Scientist: How does a binder grip a site built largely from loops, where prolines, glycines and aromatic rings lie among a few charged side chains? That is the problem posed by this target, phosphatidylethanolamine-binding protein, and the binder is a nanobody.

The target sequence is MATGENTANKFKEYEVVPDVIPKAPSAFIKIDFKGGVSANLGNELTPRQVKDVPSVDWEADSSALYTLVKTDPDAPSRTDPKFREWHHWLVVNIPGKDVSQGETLSEYVGCGPPPNTGLHRYVYLVYKQSGKISDKEHGHLTNRSGDNRGGWSIAKFAAKHHLGDPVAGNFFQAQFDDYVPELYKQLGA

The starting design is QVQLVESGGGLVQTGGSLRLSCAASGRLFGLMRIGWFRQAPGKEREFVSSITWRGGSTFYANSVKGRFTISRDNAKNTVYLQMNSLKAEDTAVYYCAAQYVMFNNPNQEDFVDYWGQGTQVTVSS

Colleague: Every structure we discuss is computed, and every change in binding is a prediction rather than a measurement. Numbering runs sequentially along each chain, with no antibody scheme.

At the start, the binder's CDR3 loop lays Tyr100, Met102 and Phe103 across a target surface that includes Trp86, Pro114 and Tyr184. From CDR1, Leu28 meets target Pro115 and Phe176, while Leu31 and CDR2's Arg54 lie against the target's C-terminal stretch. Each new design is made from the best so far, the incumbent, and compared with it.

Scientist: What are V101G and F103L, together in CDR3, likely to do to binding?

Colleague: Likely diminish it, so the starting design stays. Binder Val101 rests on target Ala189, and Phe103 on target Ala75, Pro76, Trp86 and Pro114. The edited binder cannot be placed reliably, so its contacts are unknown. Both edits remove nonpolar surface and glycine may loosen the loop, but neither can be singled out.

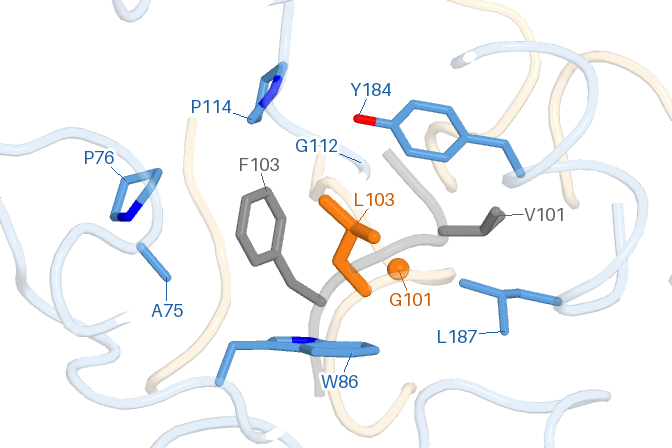
F103L and V101G, with old side chains in gray, new ones in orange and target residues, including Pro76, Trp86 and Pro114, in blue. Each close-up shows one of several predicted models, with close polar atoms joined by dashes; some don't hold up in repeat predictions, and the text doesn't count them.

Scientist: How should a design with the CDR3 edits N104D and F111I rank against the incumbent?

Colleague: Below it in predicted binding, so both are dropped. Binder Asn104 lies against target Asp147, and Phe111 against target Phe83. No dependable arrangement emerges after the edits. A new carboxylate beside Asp147 could be repelled, though the simultaneous loss of a ring leaves the cause open.

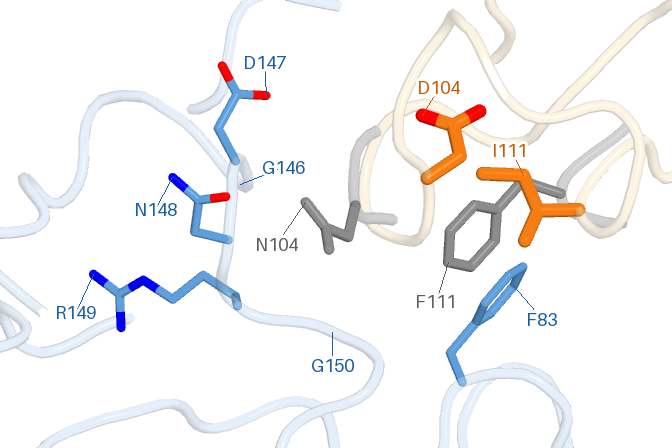
N104D and F111I, shown with target Phe83 and the stretch from Gly146 to Gly150.

Scientist: Would you expect Y100I with P106L, also in CDR3, to help this binder engage the target?

Colleague: No, they should hinder engagement, and the incumbent stands. Binder Tyr100 sits against target Pro114, Pro115 and Tyr184, whereas Pro106 only grazes target Asp147. The new complex is too uncertain to read. Aromatic faces pack well on proline rings, so losing the tyrosine may matter, but replacing Pro106 could also reshape the loop.

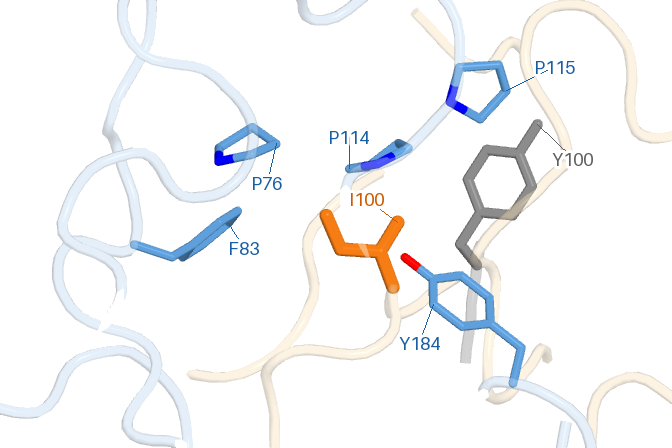
Y100I, shown with target Pro114, Pro115 and Tyr184.

Scientist: Could L31M in CDR1 give the binder a tighter hold?

Colleague: Yes, a tighter hold is predicted, and this design becomes the incumbent. Leu31 contacts target Pro181, Tyr184, Lys185 and Ala189, while Met31 keeps only Pro181 and Tyr184, both on a helix. The contacts alone don't explain the gain. Perhaps the flexible, unbranched methionine settles more comfortably against those rings.

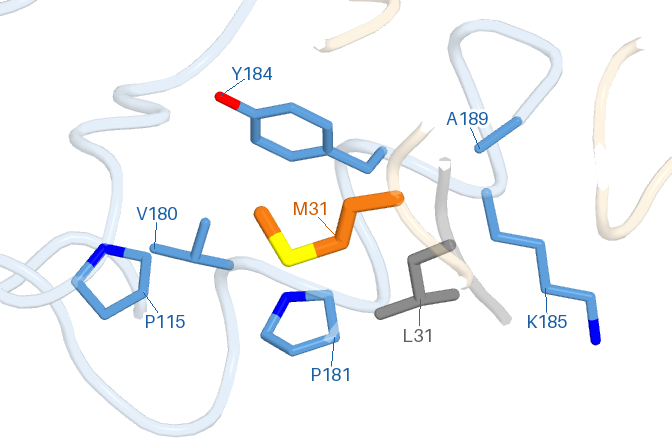
L31M, shown with target Pro181, Tyr184, Lys185 and Ala189.

Scientist: With Met31 in place, what's M102I in CDR3 likely to do to binding?

Colleague: Likely diminish it, so Met102 stays. In this incumbent, its contact is a backbone hydrogen bond to target Trp86. Ile102 keeps that bond and adds packing against target Trp86, Gly112, Tyr184 and Leu187, so lost contact is not the explanation. Isoleucine branches right beside the backbone, which might strain the loop.

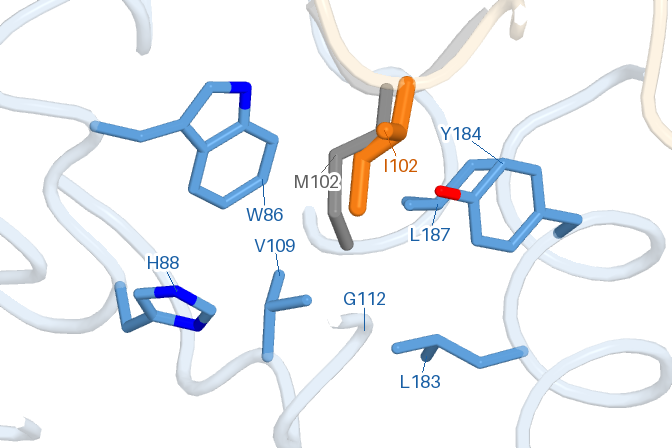
M102I, shown with target Trp86, Gly112, Tyr184 and Leu187.

Scientist: How should F103L on its own rank against the incumbent?

Colleague: Below it, by prediction, and it isn't kept. Here binder Phe103 leans on target Trp86, while Leu103 meets target Phe83 instead. With the edit isolated, it is reasonable to infer that a flat aromatic ring suits the tryptophan's neighborhood better than a branched aliphatic chain.

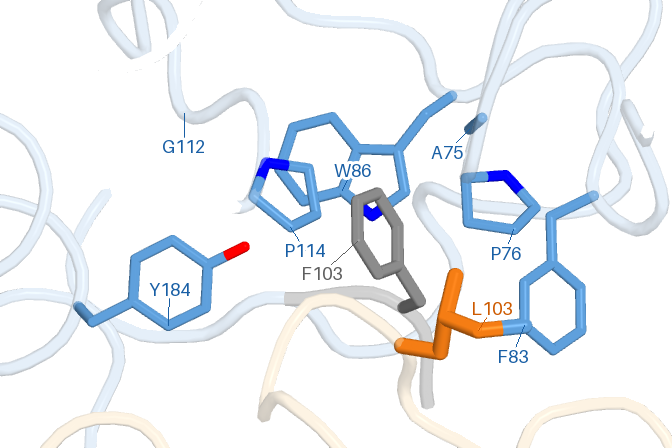
F103L, shown with target Pro76, Phe83, Trp86 and Pro114.

Scientist: Would you expect M102N to help engagement?

Colleague: No, predicted engagement seems unaffected, so the incumbent remains. The backbone hydrogen bond from Met102 to target Trp86 disappears, and the smaller, polar Asn102 lies against target Phe83. CDR2 adjusts too: binder Gly55 loses its backbone hydrogen bond with target Ala189, while Arg54 gains a bond to that residue's backbone. The gains and losses may roughly cancel.

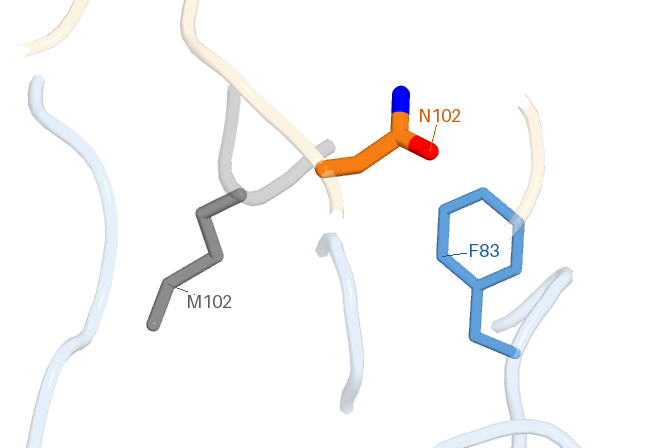
M102N, with the old binder laid onto the new pose and target Phe83 drawn.

Scientist: Could M102L with N104Q tighten the hold?

Colleague: No, the modelled hold stays similar, and neither is carried forward. Leu102 rests on target Pro76 and lacks Met102's backbone bond to Trp86. Binder Asn104 only skims target Gly146, Asp147 and Asn148, whereas the longer Gln104 reaches target Phe83. Leucine, like asparagine, has no branch beside the backbone, which fits the idea that isoleucine's shape is its problem at 102.

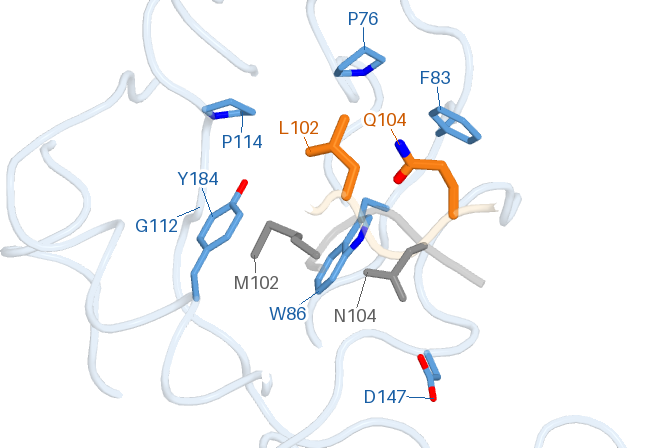
M102L and N104Q, shown with target Pro76, Phe83, Trp86 and Asp147.

Scientist: What are R54S in CDR2 and F103Y in CDR3 likely to do to binding?

Colleague: Likely enhance it, and both join Met31 in the incumbent. Where Phe103 contacts target Trp86, Tyr103 nestles among target Ala75, Pro76, Phe83, Trp86 and Pro114, keeping the ring and adding a hydroxyl. Binder Arg54 presses against target Lys185, while Ser54 merely brushes Lys185 and Ala189. Broader aromatic packing could help, as could removing a positive charge beside a lysine, so neither edit gets sole credit.

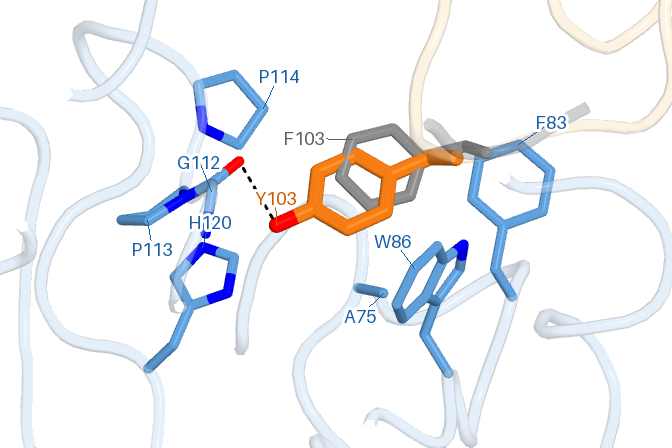
F103Y, shown with target Ala75, Phe83, Trp86 and Pro114.

Scientist: Where should G30N, in CDR1, rank against that design?

Colleague: Level with it in computed binding, so Gly30 stays. Glycine and asparagine alike make only glancing contact with target Ala189. The position seems to lie at the rim, where an added amide has little to work with.

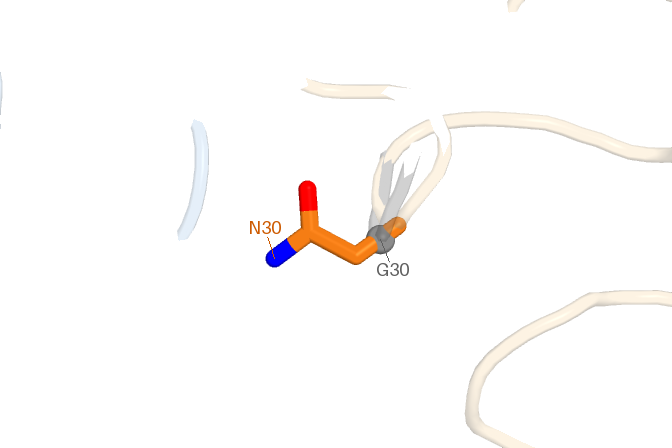
G30N, with no target residue close enough to be drawn.

Scientist: Would you expect Y100N to help the binder engage?

Colleague: No, it should hinder engagement severely, and Tyr100 is retained. Asn100 still touches target Tyr184 and even hydrogen-bonds to it, but gives up the tyrosine's packing on target Pro114 and Pro115. Binder Leu28 and Met31 also come away from target Phe176. New contacts, from binder Val101 to target Tyr184 and from binder Phe111 to target Gly150 and Gly151, apparently don't compensate. I infer that the ring covers the prolines and helps seat CDR1 as well.

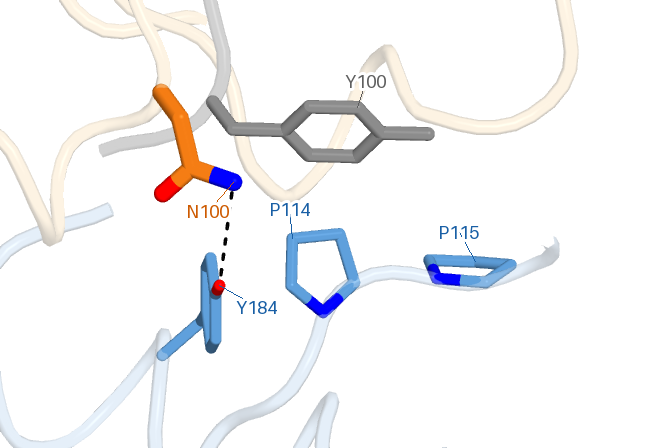
Y100N, shown with target Pro114, Pro115 and Tyr184.

Scientist: Could N104L give a tighter hold?

Colleague: No, the hold is expected to stay similar, so the incumbent is unchanged. Asn104 is just within reach of target Phe83 and Asp147, and Leu104 settles against Phe83 and Gly150. Extra nonpolar contact seems to buy little here, perhaps because the position is peripheral.

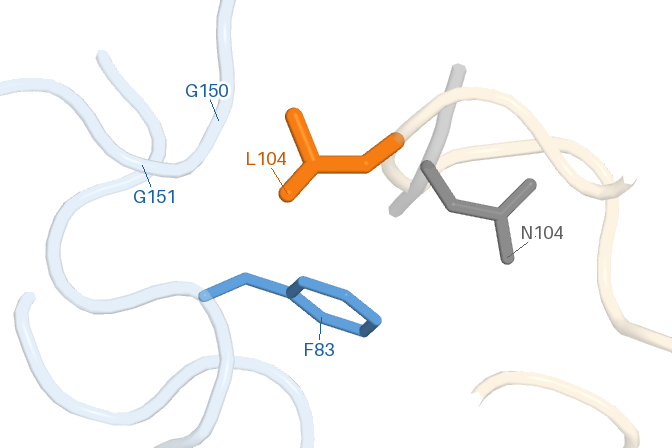
N104L, shown with target Phe83, Gly150 and Gly151.

Scientist: What are G55S in CDR2 and Y100R likely to do to binding?

Colleague: Likely diminish it greatly, so both are discarded. In the incumbent, Gly55 shares a backbone hydrogen bond with target Ala189, and Tyr100 covers target Pro114, Pro115 and Tyr184. The edited binder has no trustworthy placement. A flexible, charged arginine is plausibly a poor substitute on that ring-lined surface, in keeping with the other Tyr100 replacements, although Ser55 may contribute.

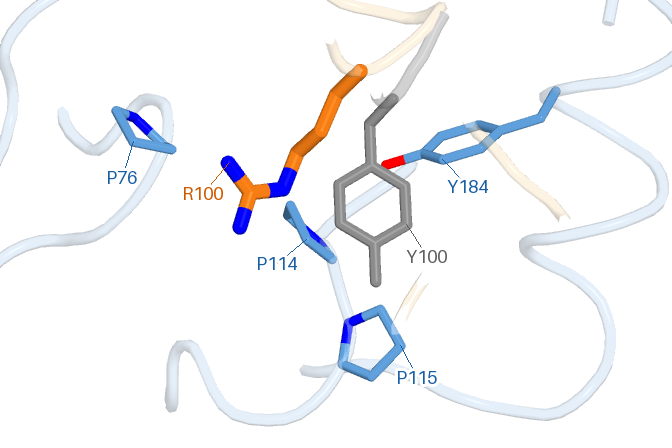
Y100R, shown with target Pro76, Pro114, Pro115 and Tyr184.

Scientist: How should G55R rank against the incumbent?

Colleague: Above it in predicted binding, so it takes over. Arg55 preserves the glycine's backbone bond with target Ala189, adds a hydrogen bond to the backbone of target Lys185 and lies along Gly188. Carbonyl oxygens at a helix's end often lack partners, which may be why a long hydrogen-bond donor suits this spot despite the lysine's charge.

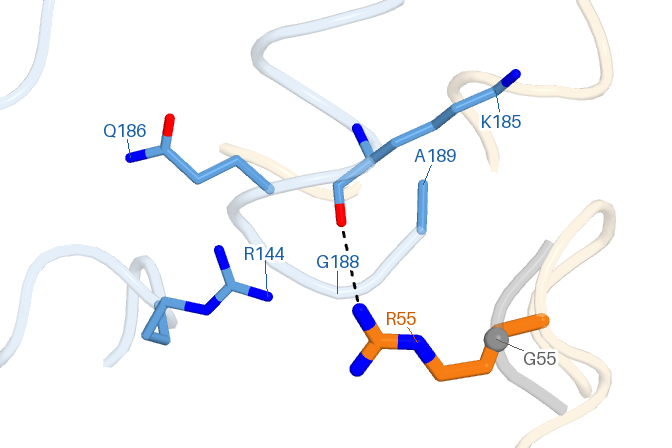
G55R, shown with target Lys185, Gln186, Gly188 and Ala189.

Scientist: Would you expect F111D in CDR3 to help engagement?

Colleague: No, modelled engagement seems unaffected, and Phe111 stays. Both the phenylalanine and the aspartate contact target Phe83. That so drastic a swap is tolerated suggests the binder's ring contributes little here. It also casts suspicion on Asp104 in the earlier N104D and F111I pair, without proving anything.

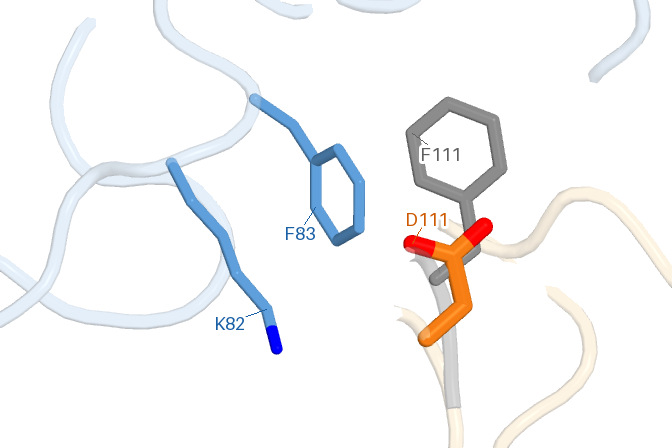
F111D, shown with target Lys82 and Phe83.

Scientist: Which design comes out best overall?

Colleague: The one carrying L31M, R54S, G55R and F103Y. It is predicted to bind far better than the starting design, with moderate confidence in the modelled interface.

Its sequence is QVQLVESGGGLVQTGGSLRLSCAASGRLFGMMRIGWFRQAPGKEREFVSSITWSRGSTFYANSVKGRFTISRDNAKNTVYLQMNSLKAEDTAVYYCAAQYVMYNNPNQEDFVDYWGQGTQVTVSS

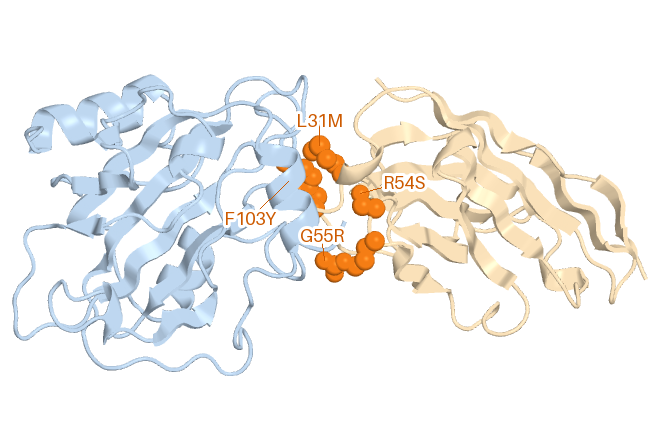
The whole final complex, with the target in pale blue, the binder in pale orange and the side chains that differ from the start as orange spheres.

Scientist: So what does this target want from a binder?

Colleague: The predictions favor aromatic rings in CDR3: Tyr100 against target Pro114, Pro115 and Tyr184, and a ring at 103 beside target Trp86, where tyrosine comes out ahead in combination with Ser54. Between them, binder Met102 bonds to Trp86 through its backbone, though that position tolerates some change. In CDR1 they favor a flexible, nonpolar Met31, which in the best design touches target Pro181 and Tyr184 and joins binder Leu28 on target Pro115 and Phe176. In CDR2 they favor Arg55, reaching the backbone at the target's C-terminal end.

They argue against giving up the ring at binder position 100 or 103, against isoleucine at 102 and, more tentatively, against like charges, whether Arg54 near target Lys185 or Asp104 near target Asp147. The substitutions tried at binder positions 30, 104 and 111 bring no predicted gain.